# Nanobody mutations at a mixed polar and nonpolar site on liver fatty acid binding protein

The site on this liver fatty acid binding protein from Plakobranchidae posed a problem of mixed chemistry. Nonpolar side chains lay among charged residues and backbone groups across helices, strands and loops, so a binder had to cover greasy surface while accommodating its polar neighbours.

Target sequence: MNPAFFGTWKLDKSRSTGKEAFAKAMGVPDEKFAIFDKLELTVTIAPEGSDYKYGFEFAGGPTTQSTSYIVTIGKPIEVTALDGSKAELVLNVEGDTVKESYTTDRGNWTTTRTVSGNEMTLVSVAGDAKLTQVLVKA

Starting nanobody: QWQLVESGGGLVQAGGSLRLSCTASGFTLSKYLNGWYRQTAGNEREWVAFILIKGLAVYADSVKGRFTISRDNAKNTVYLQMNSLKPEDTAVYYCAAGKLFDTDYDHWGQGTPVTVSS

This is the structural model for those sequences.
């Protein structure tokens, strides 16, 4: 993995596009969509021997929820969504690009990560729906 | 049987406080997303607050800073502390529990009415 991915990254919600369409493609009801608009996300990526440690912190004002995973390239791992539901993640590296495949019993998506300077761009695809997010290095 | 029962509603003057309770029976509340909604006559239910499995709380803009959602896992109960109440907060308040990706919550309470007088 390109070392440019390592560090602490904060989601800039003002630069996200396609959130509503992607949420609908994933089966998120309209009334629950508002949760995604209120959450702040911080992602930490670090080397862990030959593996990688991914940390996720969600914040809703004074309260936070954090989790982390050790990811081996090409090896499926179980990850847990905010509501306790499970997904399978397979992470692959293609040059300077990180590609993540998520499989759930309610829908699948892929996320492609690229880095330029202090910005990481995430492009998530589920069927025809596309979510673009920008994380800024903290 | 999965049940949610709200309590603690009533009449209160503007600027006052109420604490709503919602007790689950037949299932473990903390394994689900828990939320409070409210509804006025002739309107759709409106989201008020959610608490996630590990205690992350999220609020609608209209109540942020005034309302606090919390959960007592030992009592299988979720609370809504409502401070600095306004007449606009007058509604029937509903407790809900479910998954993020469901089209509906699995369970809803019967509702508890709250009236805020000016």
């Amino acid at each position: 993995m390109n070392p440019a991915f390592f560090g602490t990254w904060k989601l800039d919600k003002s630069r996200s596009t396609g959130k509503e369409a992607f949420a609908k493609a994933m089966g998120v009801p309209d009334e629950k969509f508002a949760i995604f608009d209120k959450l702040e996300l911080t992602v930490t990526i670090a080397p862990e021997g030959s593996d990688y440690k991914y940390g996720f912190e969600f914040a809703g004002g004074p309260t936070t929820q954090s989790t982390s995973y050790i990811v081996t390239i090409g090896k499926p791992i179980e990850v847990t969504a905010l509501d306790g539901s499970k997904a399978e993640l397979v992470l692959n590296v293609e040059g300077d690009t990180v590609k993540e495949s998520y499989t759930t019993d309610r829908g699948n998506w892929t996320t492609t990560r690229t880095v330029s300077g202090n910005e990481m761009t995430l492009v998530s695809v589920a069927g025809d729906a596309k979510l673009t997010q920008v994380l800024v290095k903290a | 049987q999965w049940q949610l029962v709200e309590s603690g509603g009533g009449l209160v003057q503007a600027g006052g406080s109420l604490r709503l309770s919602c007790t689950a029976s037949g299932f473990t509340l903390s394994k689900y997303l828990n939320g409070w909604y409210r509804q006025t006559a002739g309107n759709e239910r409106e989201w008020v607050a959610f608490i996630l499995i590990k205690g992350l709380a999220v609020y609608a803009d209209s109540v942020k800073g005034r309302f606090t959602i919390s959960r007592d896992n030992a009592k299988n109960t979720v609370y809504l502390q409502m401070n600095s109440l306004k007449p606009e907060d007058t509604a029937v308040y509903y407790c809900a529990a479910g998954k993020l990706f469901d089209t509906d919550y699995d369970h809803w309470g019967q509702g508890t009415p709250v009236t805020v007088s000016s």

Residues are numbered sequentially along each chain, not by an antibody scheme. All structures and effects described here were computed, not measured.

## Trial 1: Y105W

Predicted affinity rose with Y105W in CDR3, making it the current lead. Both rings rested against target K32, but the larger indole may have covered the lysine better. Binder D102 gained a backbone hydrogen bond to that lysine, while binder L100 lost one to target D83.

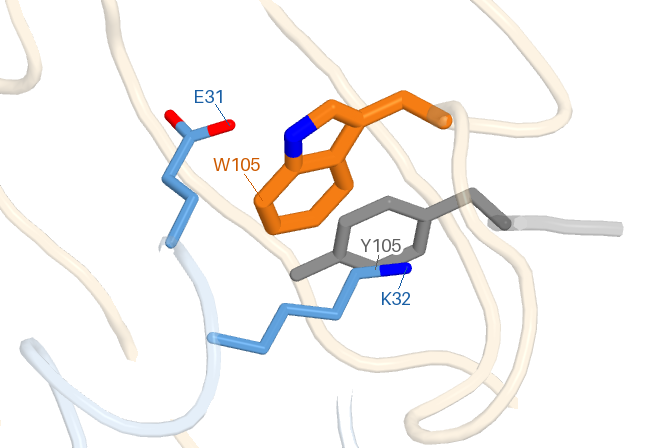
Y105W beside target E31 and K32, with the old side chain gray, the new one orange and target residues blue. These views use one predicted model apiece and draw its polar contacts as dashes; the description keeps to bonds found in a majority of the models.

## Trial 2: I53Y, L56Y and Y59Q

Together, I53Y, L56Y and Y59Q in CDR2 were predicted to be harmful and were dropped. Binder L56 had nestled against target L39, F58, A59 and T63 through Q65, whereas tyrosine found no steady partner. The nanobody changed pose, with its Y53 meeting target G60 and G61 and its Q59 disengaged.

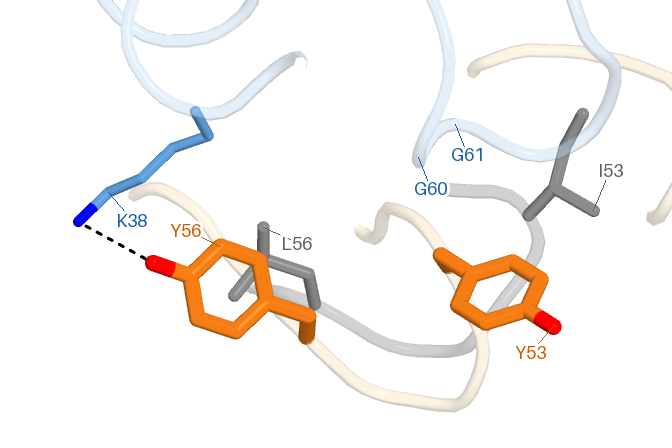
L56Y and I53Y near target K38, G60 and G61, with the old binder overlaid on the new pose.

## Trial 3: F101Y

F101Y was expected to give a stronger binder and was carried forward. This CDR3 ring still touched target G27, V28 and R106, and binder D104 gained a backbone hydrogen bond to target K32. The hydroxyl may have suited these partly polar surroundings, although no bond to it appeared.

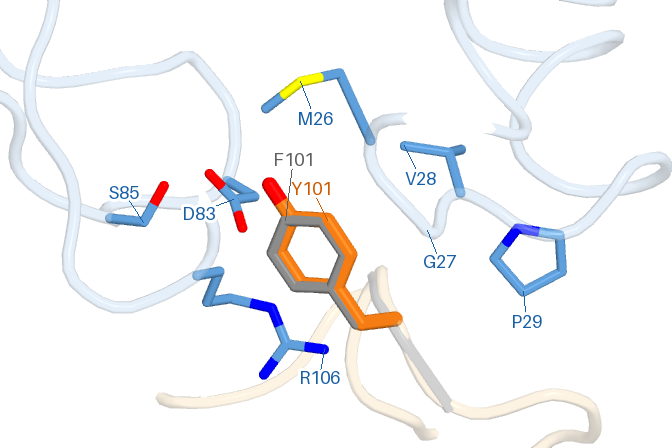
F101Y among target G27, V28 and R106.

## Trial 4: L100A

Predicted affinity fell sharply with L100A, so leucine stayed. It had reached from CDR3 to target V28, K32, F36 and D83, while alanine reached only the last two. The shorter side chain probably left a largely nonpolar space underfilled.

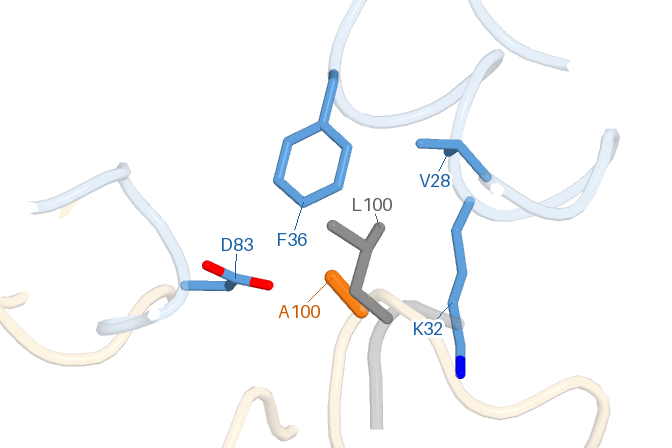
L100A with target V28, K32, F36 and D83.

## Trial 5: F50Y

F50Y in CDR2 was predicted to be very harmful and was rejected. Phenylalanine had touched target I35 and F36. Tyrosine hydrogen-bonded to the target E31 backbone but lost F36, as did binder L33 and L52. The new bond apparently could not repay the disrupted nonpolar packing.

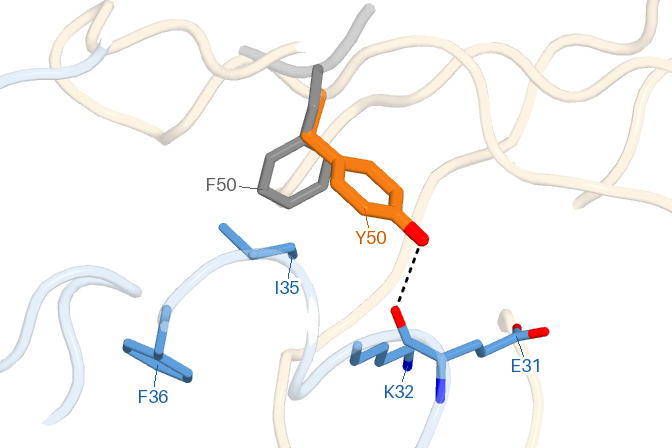
F50Y beside target E31, I35 and F36.

## Trial 6: L56D, A57T and Y101V

The variant with L56D, A57T and Y101V was expected to be a far weaker binder and was set aside. It could not be placed reliably on the target. A charge replacing well-packed binder L56 was one plausible cause, but the three effects could not be separated.

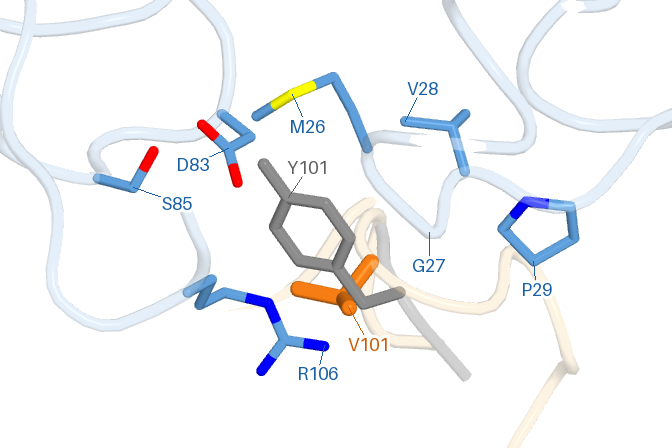
Y101V overlaid on the earlier pose, near target G27, V28 and R106.

## Trial 7: D102M

D102M lowered predicted affinity greatly, leaving the current lead unchanged. The CDR3 aspartate had made a backbone hydrogen bond to target K32, whereas methionine only grazed target P29 and K32. Binder D104 also lost its bond to the lysine, suggesting that aspartate helped shape the loop.

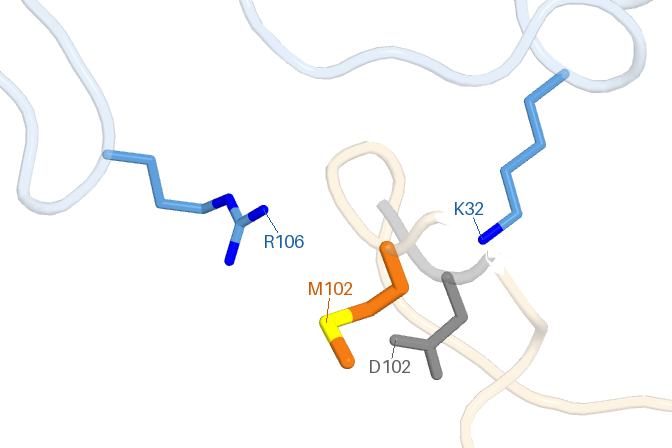
D102M near target K32 and R106.

## Trial 8: Y101E

Y101E was predicted to be harmful and was not kept. Tyrosine's packing against target G27, V28 and R106 gave way to glancing contacts. Glutamate formed no salt bridge with the arginine, so its charge may have gone uncompensated.

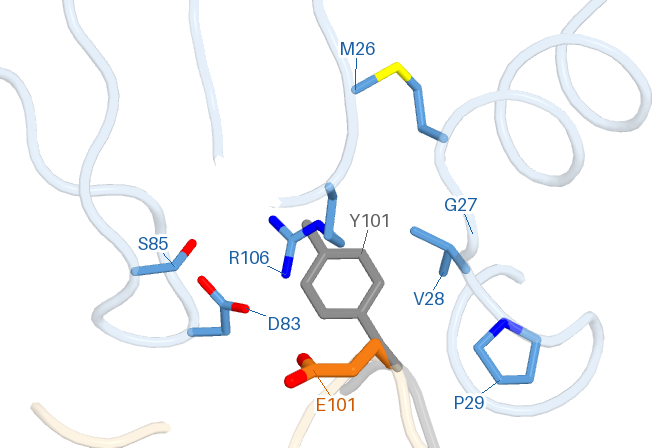
Y101E among target G27, P29 and R106.

## Trial 9: V58Y

A large fall in predicted affinity followed V58Y, and valine was retained. It had fitted against target K38 and L39, but the variant had no dependable pose. The ring may have been too bulky for this CDR2 position.

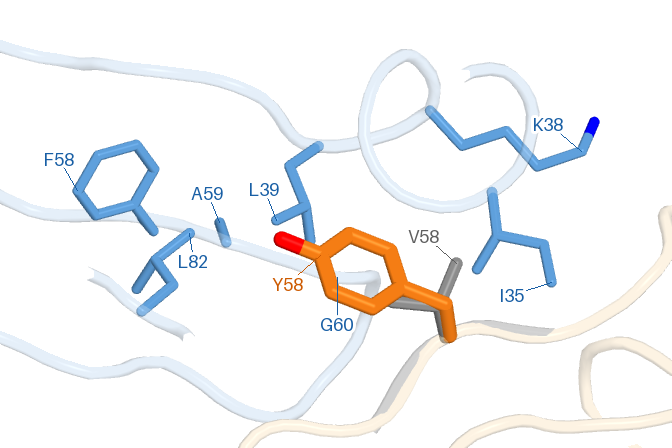
V58Y overlaid on the earlier pose, near target I35, K38 and L39.

## Trial 10: W105D

W105D was expected to make a weaker binder and was discarded. Tryptophan had lain against target K32, while aspartate held no lasting contact. Binder D106 gained a salt bridge to that lysine, but binder D102 and D104 lost their backbone bonds to it. The ring may have supported that arrangement.

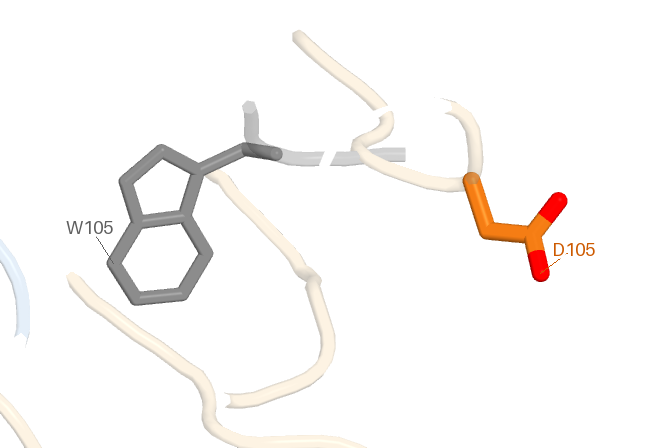
W105D with the old binder overlaid on the new pose and no target residue close enough to draw.

## Trial 11: K99N, Y101F and W105D

Predicted affinity fell steeply with K99N, Y101F and W105D, and none was kept. Binder N99 preserved the backbone bond to target K32, but binder F101 touched only target V28, and binder D105 disengaged. The changes at 101 and 105 ran against earlier single-mutation results, so the loss need not have come from K99N.

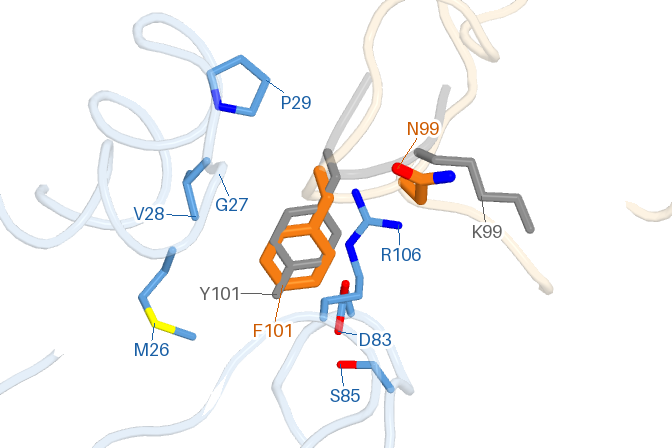
Y101F and K99N near target V28, D83 and R106.

## Trial 12: I53R, L56K and K99W

Combining I53R, L56K and K99W was predicted to be severely harmful, and the current lead stood. The original residues had engaged target D83, the patch around F58, and K32, respectively. No trustworthy pose emerged, so contacts could not identify the cause.

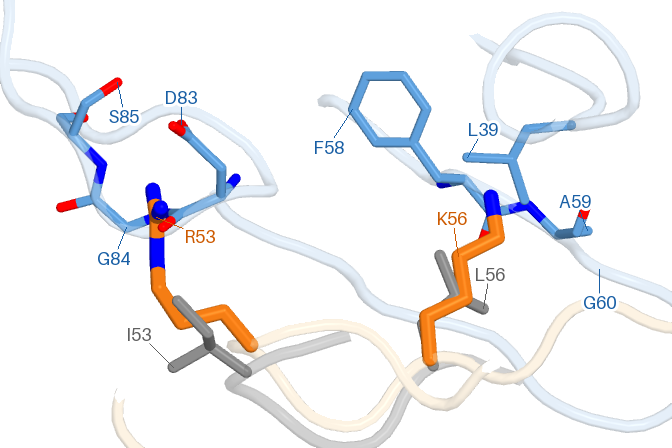
L56K and I53R overlaid on the earlier pose, near target L39, F58 and D83.

## Trial 13: Y59F

Y59F was predicted to be harmless but offered no clear gain and was not adopted. Tyrosine had only brushed target K38 and G60, and phenylalanine brushed K38 alone. The hydroxyl seemed dispensable at this edge of the interface.

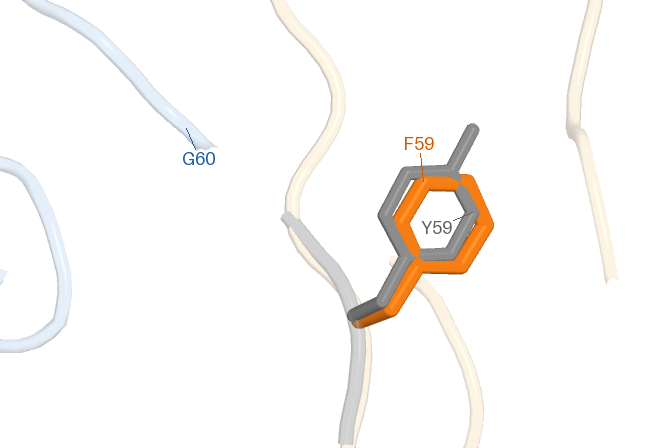
Y59F beside target G60.

## Trial 14: L52F, G55T and L56A

Predicted affinity rose with L52F, G55T and L56A, and all three entered the current lead. Binder F52 kept leucine's contacts with target F36 and L82 and added L39. Where glycine had lacked a steady partner, binder T55 made hydrogen bonds involving backbone atoms with target T63, T64 and Q65. Binder A56 surrendered most of leucine's packing but gained a backbone bond to target Q65.

The smaller residue may have let CDR2 settle along the target strand while phenylalanine took over some packing. No single mutation could be credited.

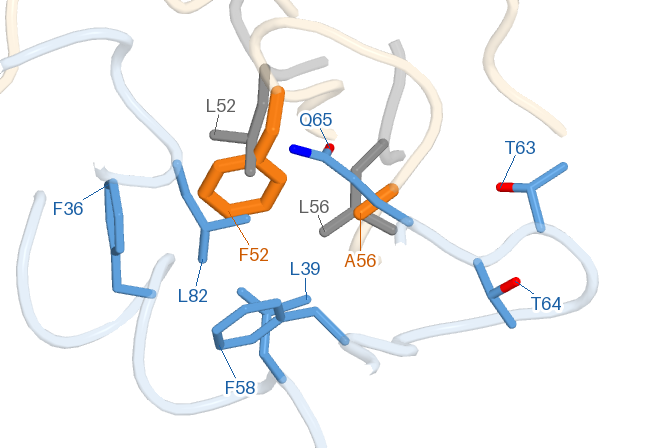
L56A and L52F with target F36, L39, Q65 and L82.

## Trial 15: I53N, A56Q and Y59S

With I53N, A56Q and Y59S, the nanobody was expected to be a much weaker binder, and the set was dropped. In a changed pose, binder N53 bonded to the backbone of target G60 instead of L82. Binder Q56 lost alanine's hold on target Q65, and binder S59 lost tyrosine's contact with target G61. Jointly, these polar replacements seemed to unseat CDR2.

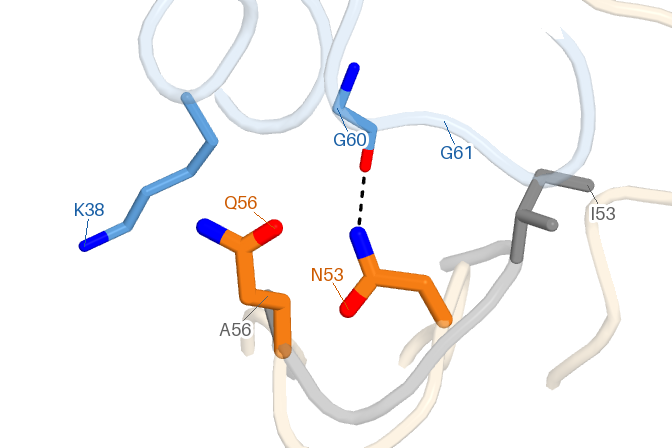
I53N and A56Q near target K38, G60 and G61, with the old binder overlaid on the new pose.

## Trial 16: L100I

Predicted affinity was essentially unchanged by L100I, so leucine remained. Isoleucine still touched target V28, F36 and D83, losing K32 but adding a backbone bond to D83. Unlike alanine, it presumably supplied enough nonpolar bulk.

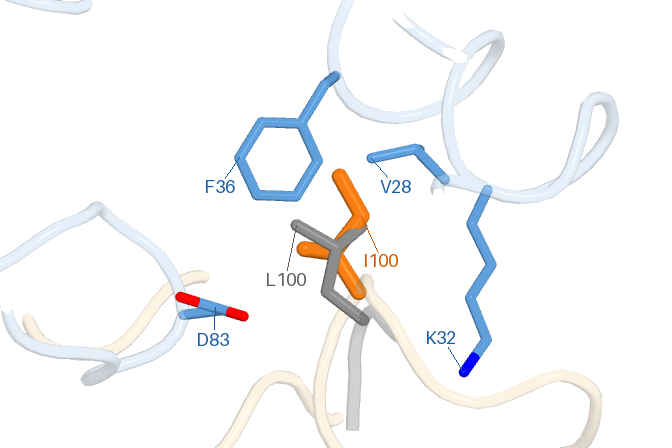
L100I among target V28, K32, F36 and D83.

## Trial 17: Y101Q

Y101Q was predicted to be helpful and was kept. Glutamine gave up the ring's packing against target G27 and V28, but hydrogen-bonded to the target M26 backbone. It also stayed against target R106 and gained a backbone bond to it. Like tyrosine, and unlike phenylalanine or glutamate, it offered a neutral side-chain hydrogen-bond donor, which may explain the preferences here.

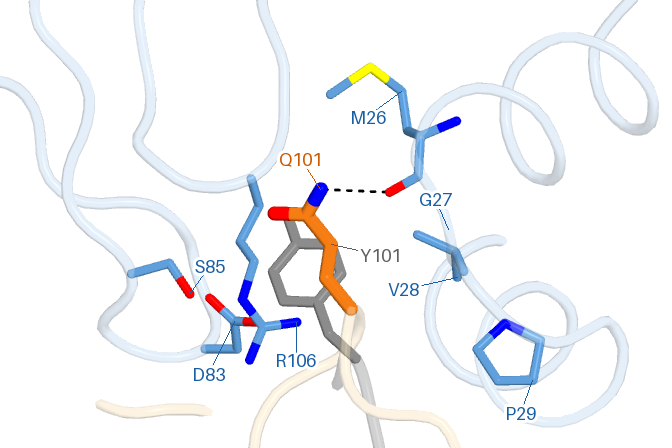
Y101Q among target M26, G27, V28 and R106.

## The resulting design

The best design came from trial 17. It carried L52F, G55T, L56A, F101Q and Y105W relative to the start and was expected to be a far stronger binder, with a confidently modelled interface.

Final sequence: QWQLVESGGGLVQAGGSLRLSCTASGFTLSKYLNGWYRQTAGNEREWVAFIFIKTAAVYADSVKGRFTISRDNAKNTVYLQMNSLKPEDTAVYYCAAGKLQDTDWDHWGQGTPVTVSS

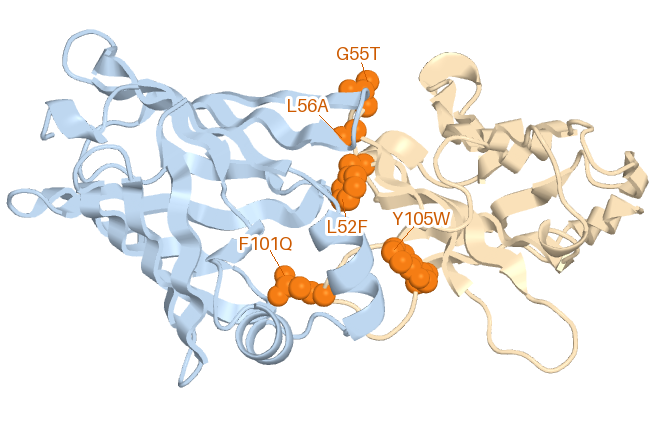
The final complex, with the target pale blue, the binder pale orange and side chains that differ from the start as orange spheres.

## What the target wanted from a binder

The predictions favored nonpolar packing bordered by backbone hydrogen bonds. In CDR3, that meant leucine or isoleucine at 100 against target V28 and F36, and neutral, polar glutamine at 101. Binder D102 and the large ring of W105 were preferred around target K32.

In CDR2, they favored phenylalanine at 50, compact valine at 58, and the combination of F52, T55 and A56, which joined nonpolar packing to bonds along the target strand. Binder framework residues Y37, W47 and D61 also engaged the target helix spanning E31 to K38, but were never varied.

The predictions argued against shrinking binder position 100 to alanine, placing tyrosine at 50 or 58, or putting methionine at 102. Combinations that replaced binder I53 or put a charge at 56 also fared poorly. Acidic residues at 101 and 105 lowered predicted affinity despite nearby positive charges on the target.